The target was a ribbon-helix-helix protein repressor from a viral metagenome, and the binder was a 90-residue, three-helix minibinder. Every structure and every binding outcome described here was computed from modeled complexes of the two proteins; nothing was measured.

Target: MIRKPIHTTLSESCHSWIHQEAENIDKTKGQIIDMAIDFYKNNNELLIEYNQAKVFLKELVKSEILENYLKAKPLLQRIVREEMDKNKE

Starting binder: GKKRKELKNFLKKIQFILDSLLFSEKDYKIDKKEFKEILKNAKEIVKILRKHIRIFKKFGKSEEDKEIVEIFEDMADTLAARVKILEKKS

Computed backbone of the complex, before any changes:
Amino acid sequence: MIRKPIHTTLSESCHSWIHQEAENIDKTKGQIIDMAIDFYKNNNELLIEYNQAKVFLKELVKSEILENYLKAKPLLQRIVREEMDKNKE
Amino acid sequence: GKKRKELKNFLKKIQFILDSLLFSEKDYKIDKKEFKEILKNAKEIVKILRKHIRIFKKFGKSEEDKEIVEIFEDMADTLAARVKILEKKS
């Protein structure tokens, strides 16, 4: 894996934390920054996916779709049950 | 999806598929090609439902959220079972 240099500044708290963590788990400061950025990328992506799923499911609840499914559910489940009991595949 | 209009159009597709799956093949006036397309769309809807449920389940902790997960998991499983039966008959 190719590593590329970057020259920048960090807030005092971030700089101190990265220094201490690098010593605590025996890694370079660059490795700690890699790990932090990877963690942020993964969690930010997951948060976006969660919000999209939340909107999708909440909109299903708001629509008539859920009510219509619940009304149809006894018939649909009975049909499925009866077809499975025929022992035909 | 990403767009609200796309989501609303998808919700309309779900309702149409629910209505279609309630009526058995004996009640259909739809030709067999259209019926197979309905089954294909129903399978896609089950996949999309399960994807969103799985993601939402990771973070939904309230009693309301757990109830939503249970209802839609049951819905996805019921639709999938109905589709499987109809495919065997076609």

The chemical problem was a mixed surface. The target's helices offered greasy and aromatic side chains (F56, L57, L60, I65, L66, Y69, L76) set among charged ones (K54, K58, K73, E59, E83). A binder had to cover the first group without stranding the second. In the starting model, the binder's helix 1 placed L7, F10, L11, I14 and L18 along F56, E59, I65 and Y69. Its helix 2 placed I48, H52, I55, F56 and F59 near L46, Y50 and F56. Its helix 3 mixed nonpolar residues such as F72 and M75 with charged and polar ones such as E64, D74, T78 and K89. In the edits below, the residue before the arrow is always the binder's.

The first variant combined L11->A in helix 1 with T78->N in helix 3. Binding affinity following the two replacements turned out about unchanged, by prediction, so the running best stayed as it was. L11 had packed against the target's E59, L60 and I65, whereas A11 only grazed L60, S63 and I65. N78 kept the hydrogen bonds of T78 to Y69 and Q77 but gave up its packing on L76. A small loss and a small gain may have cancelled, though the pair could not show that.

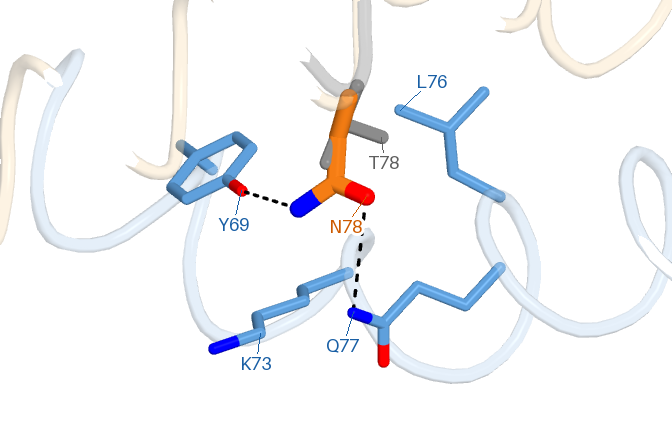
Close-up of T78->N, with the old side chain in gray, the new one in orange and target residues Y69, K73, L76 and Q77 in blue. In every panel, a dashed line is a polar contact in that particular model; some don't hold up in repeat predictions, and the text doesn't count them.

Next came Q15->M in helix 1 with M75->E in helix 3. This variant, set against the running best, was predicted to be a weaker binder of the target, and it was dropped. Q15 had hydrogen-bonded to N68 and M75 had lain against Y69. The model gave no trustworthy placement for the new side chains, so only the old contacts could guide an explanation. Methionine cannot replace glutamine's hydrogen bond, and glutamate puts a charge where a nonpolar group had met an aromatic ring; either could have contributed.

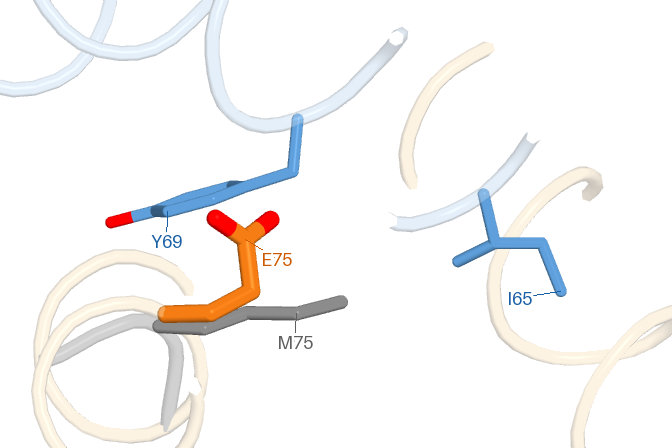
Close-up of M75->E, with the variant laid onto the earlier design's pose, beside target residues I65 and Y69.

A triple variant followed: L7->F and L18->D in helix 1, and K89->P near the end of helix 3. Interface score for this set against the target: likely worse than that of the running best, which was kept. L7 had packed on F56 and E59, L18 on Y69, and K89 had formed a salt bridge with E83. The new arrangement was not reliably modeled. Aspartate in place of a leucine facing Y69, and the loss of lysine's charge opposite E83, were both plausible costs, but the set did not separate them.

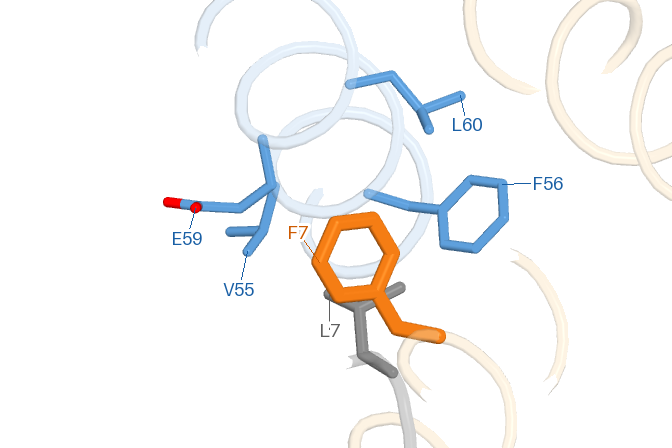
Close-up of L7->F, with target residues V55, F56, E59 and L60.

F56->V, in helix 2, was tried alone. Binding affinity following this replacement turned out far higher in the predictions, and V56 was carried forward. The binder's F56 had packed on Y50, K54 and L57; the smaller V56 touched A53 and K54. Around it, H52 reached L57, E64 gained a salt bridge with K54, and D65 gained a hydrogen bond to Y50. The inference is that a smaller side chain left room for these polar partners, even though L49 lost its packing on the target's F56 and D74 its hydrogen bond to Q77.

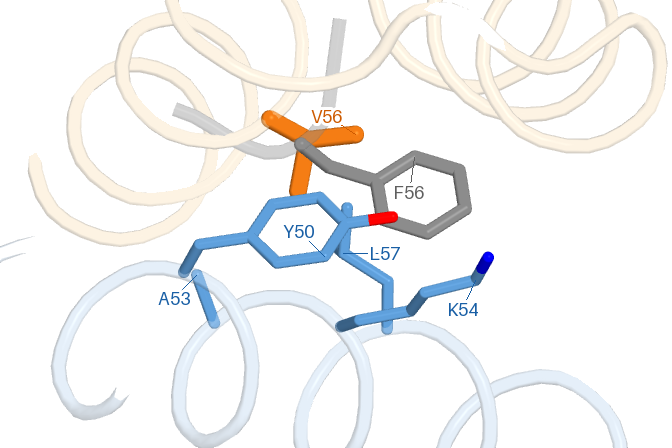
Close-up of F56->V, with target residues Y50, A53, K54 and L57.

The next variant joined L11->S in helix 1, L49->F in helix 2 and F72->Y in helix 3. Set against the running best, it was predicted to be a much weaker binder of the target, and it was set aside. L11 had packed on L60 and I65, L49 had made only light contact with F56 and L60, and F72 had sat among L57, L60, V61 and L66. No dependable pose emerged for the replacements. Serine and tyrosine both bring a hydroxyl group to nonpolar surroundings, a likely but unseparated source of trouble.

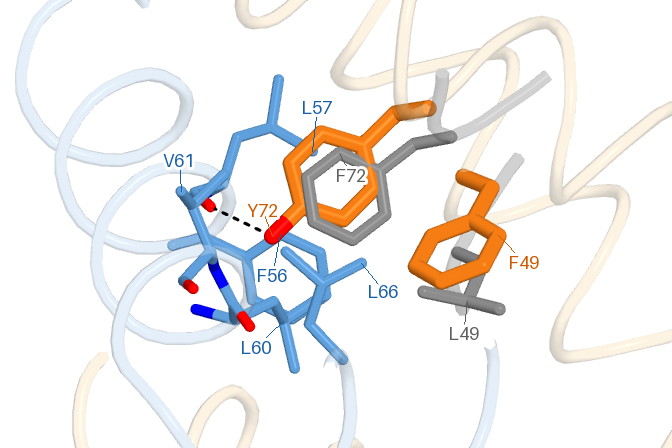
Close-up of F72->Y and L49->F, with target residues F56, L57, L60, V61 and L66.

I55->V in helix 2 was then paired with G60->P in the loop that follows. Interface score for the pair against the target: likely worse than that of the running best, which did not change. V55 still packed on E49 and A53 and added Y50, and P60 brushed Y50 just as G60 had. The visible losses lay nearby: E64 gave up its salt bridges with K54 and K58, and H52 its contact with L57. Lost charge pairing may therefore explain the result better than the edited side chains do.

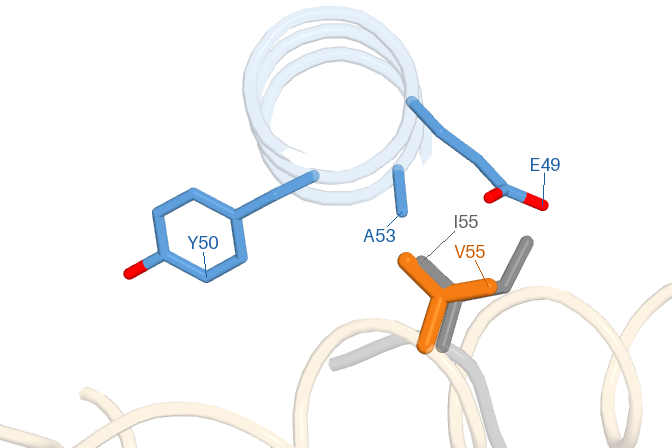
Close-up of I55->V, with target residues E49, Y50 and A53.

I48->V in helix 2 was combined with I68->D and I85->E in helix 3. Binding affinity following these three replacements turned out far lower by prediction, and none was kept. I48 had packed on F56, I68 on L57 and K58, and I85 on V80 and E83. The variant's own contacts could not be trusted. From the old ones, I85->E looked poorly suited, since it would set a negative charge near the target's E83, but its share of the damage remained unknown.

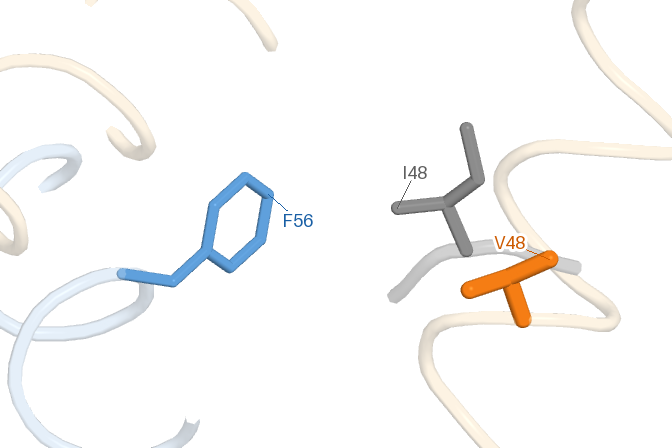
Close-up of I48->V, with the variant laid onto the earlier design's pose, beside target residue F56.

M75->E returned, this time with K88->V, both in helix 3. The variant, set against the running best, was a much weaker binder of the target in the predictions, and it was rejected. M75 had packed on Y69, while K88 had made only slight contact with N87. The new pose was again unreliable. Because K88 had contributed so little contact, the charge introduced beside Y69 was the likelier cause, though not a proven one.

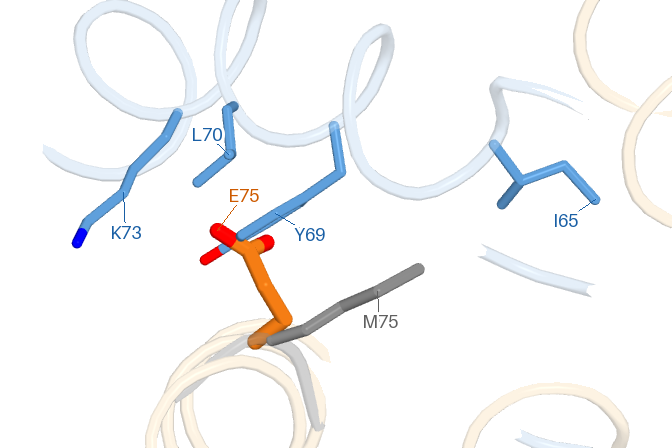
Close-up of M75->E, with the variant laid onto the earlier design's pose, beside target residues I65, Y69, L70 and K73.

M75->Y then tested an aromatic side chain at the same position, with nothing else altered. Interface score for M75->Y against the target: likely far worse than that of the running best, so M75 stayed. The methionine had packed on Y69, and the tyrosine had no dependable pose. With a single edit the loss belonged to this position, and the larger, less flexible ring may simply have fitted poorly.

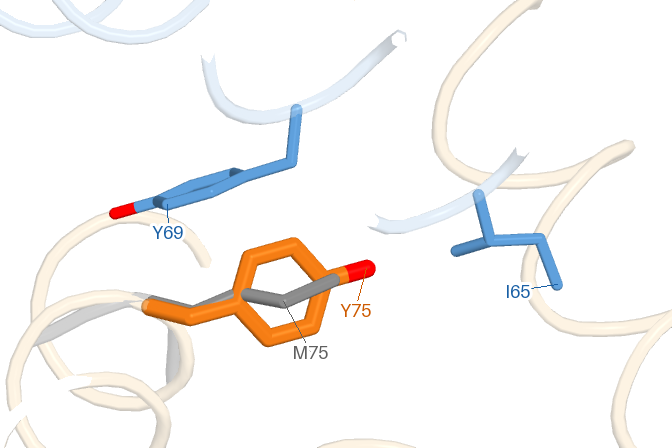
Close-up of M75->Y, with target residues I65 and Y69.

H52->N in helix 2 was joined by T78->N in helix 3. Binding affinity following the pair turned out higher by prediction, and both replacements entered the running best. N52 packed on the same three target residues as H52 had: A53, F56 and L57. N78 kept the hydrogen bonds to Y69 and Q77 and its packing on Y69, exchanging contact with L76 for contact with Q77. Asparagine's polar amide suits Q77, but the contacts did not show which edit brought the gain.

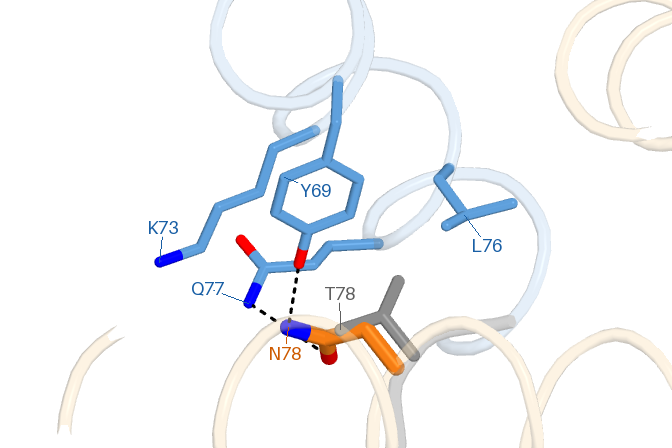
Close-up of T78->N, with target residues Y69, K73, L76 and Q77.

Three nonpolar exchanges came next: F59->L in helix 2, with I68->L and I85->V in helix 3. This variant, set against the running best, was predicted to be a stronger binder of the target, and all three replacements were carried forward. L59 held the contacts of F59 with L46 and Y50. L68 kept K54 but lost L57 and K58, and V85 kept E83 but lost V80. Elsewhere, L18 gained N68. The direct contacts had mostly shrunk, so they did not explain the improvement; what can be said is that the nonpolar character was preserved at all three positions.

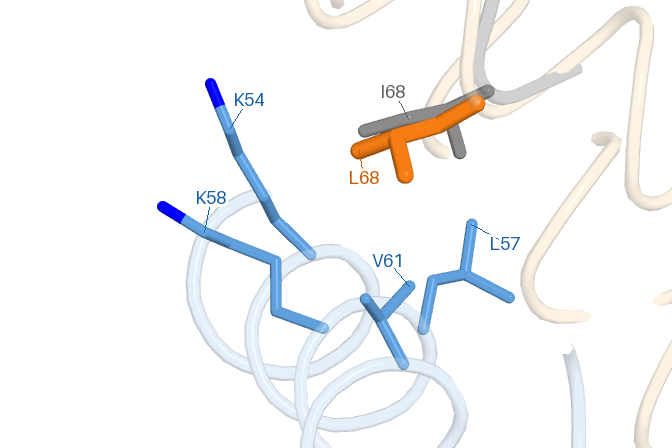
Close-up of I68->L, with target residues K54, L57, K58 and V61.

M75->Y was tried alone once more, now on the improved background. Interface score for M75->Y against the target: likely far worse than that of the running best, and the methionine was retained. This time Y75 could be placed, and it packed on I65 as well as Y69. Even so, I14 lost F56, Q15 lost its packing on N68, and L22 lost L76. The bulkier ring may have gained its own contact at the expense of helix 1.

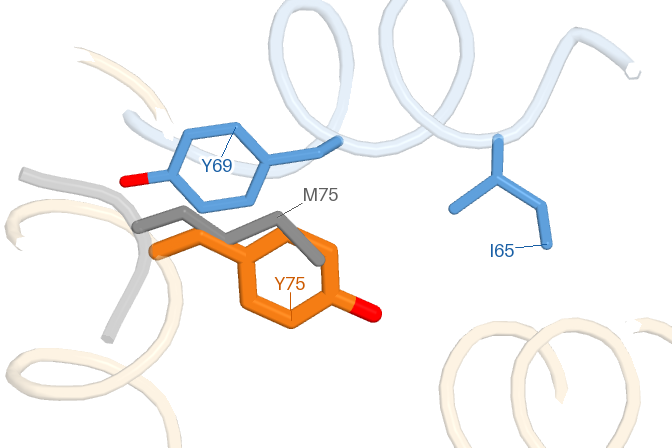
Close-up of M75->Y on the updated design, with target residues I65 and Y69.

L59->A in helix 2 was paired with R82->Q in helix 3. Binding affinity following these replacements turned out far lower by prediction, and the running best stood. A59 still touched L46 and Y50. Q82 held L76 and picked up Q77, but lost the contacts of R82 with I79 and V80. The same three helix 1 contacts slipped away as before: I14 with F56, Q15 with N68, and L22 with L76. Both new side chains were smaller, so reduced packing was a reasonable inference, with no way to divide the blame.

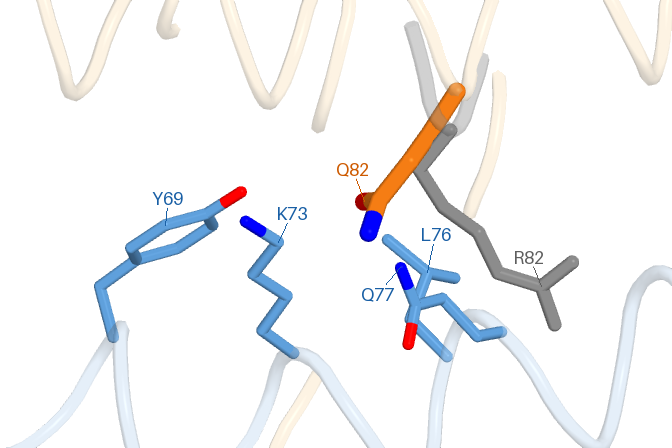
Close-up of R82->Q, with the old binder laid onto the new pose, beside target residues Y69, K73, L76 and Q77.

E25->A in a loop was combined with K89->N in helix 3. This variant, set against the running best, was predicted to be a roughly equivalent binder of the target, so nothing was carried forward. E25 had made no lasting contact, and A25 only skimmed E83. K89 had paired its charge with E83; N89 replaced the salt bridge with a hydrogen bond, which may have softened the loss. L18's packing on N68 and Y69 and A81's on V80 also disappeared.

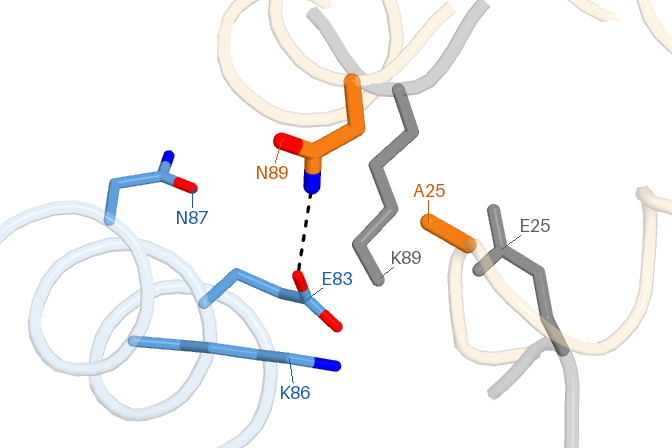
Close-up of K89->N and E25->A, with target residues E83, K86 and N87.

K3->I and L11->A in helix 1 were joined by S24->Y in a loop. Interface score for the three against the target: likely worse than that of the running best, which was retained. I3 found new packing on Q52 and V55, A11 still met I65, and Y24, like S24, reached nothing steadily. Meanwhile I14 lost F56 and F72 lost L66. Alanine's smaller nonpolar surface was one possible cost, but the edits were not isolated.

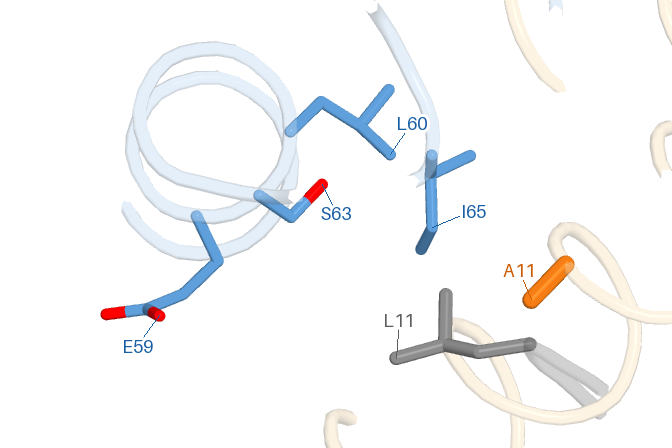
Close-up of L11->A, with target residues E59, L60, S63 and I65.

L7->K and L11->A in helix 1 were tested together with M75->Y in helix 3. Binding affinity following this set turned out far lower by prediction, and it was discarded. L7 had packed on E59, yet K7 made no steady contact despite its opposite charge. A11 kept I65, and Y75 again packed on I65 and Y69. Since M75->Y alone had already been predicted to be very harmful, it probably accounted for much of the loss.

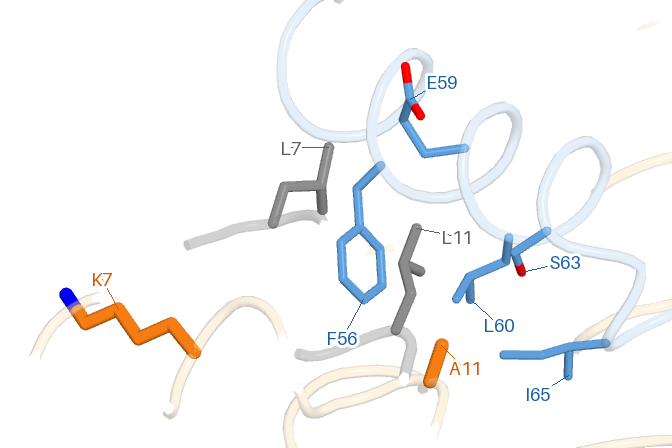
Close-up of L11->A and L7->K, with target residues F56, E59, L60, S63 and I65.

The overall best was therefore the variant that had added L59, L68 and V85 to V56, N52 and N78. It was predicted to bind far better than the starting design, with a confidently modeled interface, though whether it truly binds is unknown.

Final binder: GKKRKELKNFLKKIQFILDSLLFSEKDYKIDKKEFKEILKNAKEIVKILRKNIRIVKKLGKSEEDKELVEIFEDMADNLAARVKVLEKKS

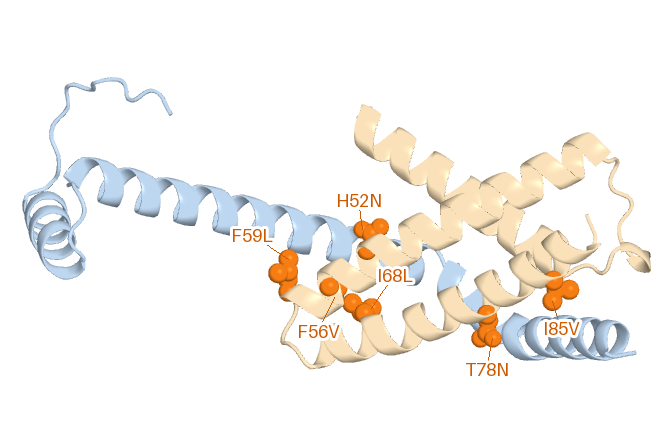
The whole final complex, with the target in pale blue, the binder in pale orange, and the side chains that differ from the start as orange spheres.

What the predictions favor for this target is a nonpolar core with well-placed polar partners at its edges. Helix 1 should keep L7, F10, L11, I14 and L18 facing F56, E59, I65 and Y69, with Q15 available to hydrogen-bond to N68. L11->A never improved a variant, though it was never tried alone. In helix 2, the clearest lesson is at position 56, where compact valine was strongly favored over phenylalanine. Leucine at 59 and asparagine at 52 are also favored, but each arrived with other edits.

In helix 3, M75 should stay opposite Y69: tyrosine was strongly disfavored in both solo tests, and glutamate fared badly in both of its combinations. F72 suits the nonpolar pocket of L57, L60, V61 and L66. Acidic E64 and D65 answer K54, with E64 also reaching K58 and D65 reaching Y50, while D74 pairs with K73. N78 offers hydrogen bonds to Y69 and Q77, and R82 packs across L76, I79 and V80. A lysine at 89 complements E83, although asparagine seemed tolerable there alongside E25->A. The things to avoid are charges or added hydroxyls in the nonpolar core, bulk at 56 or 75, and, more tentatively, edits that disturb the E64 salt bridges or helix 1's contacts with F56 and N68.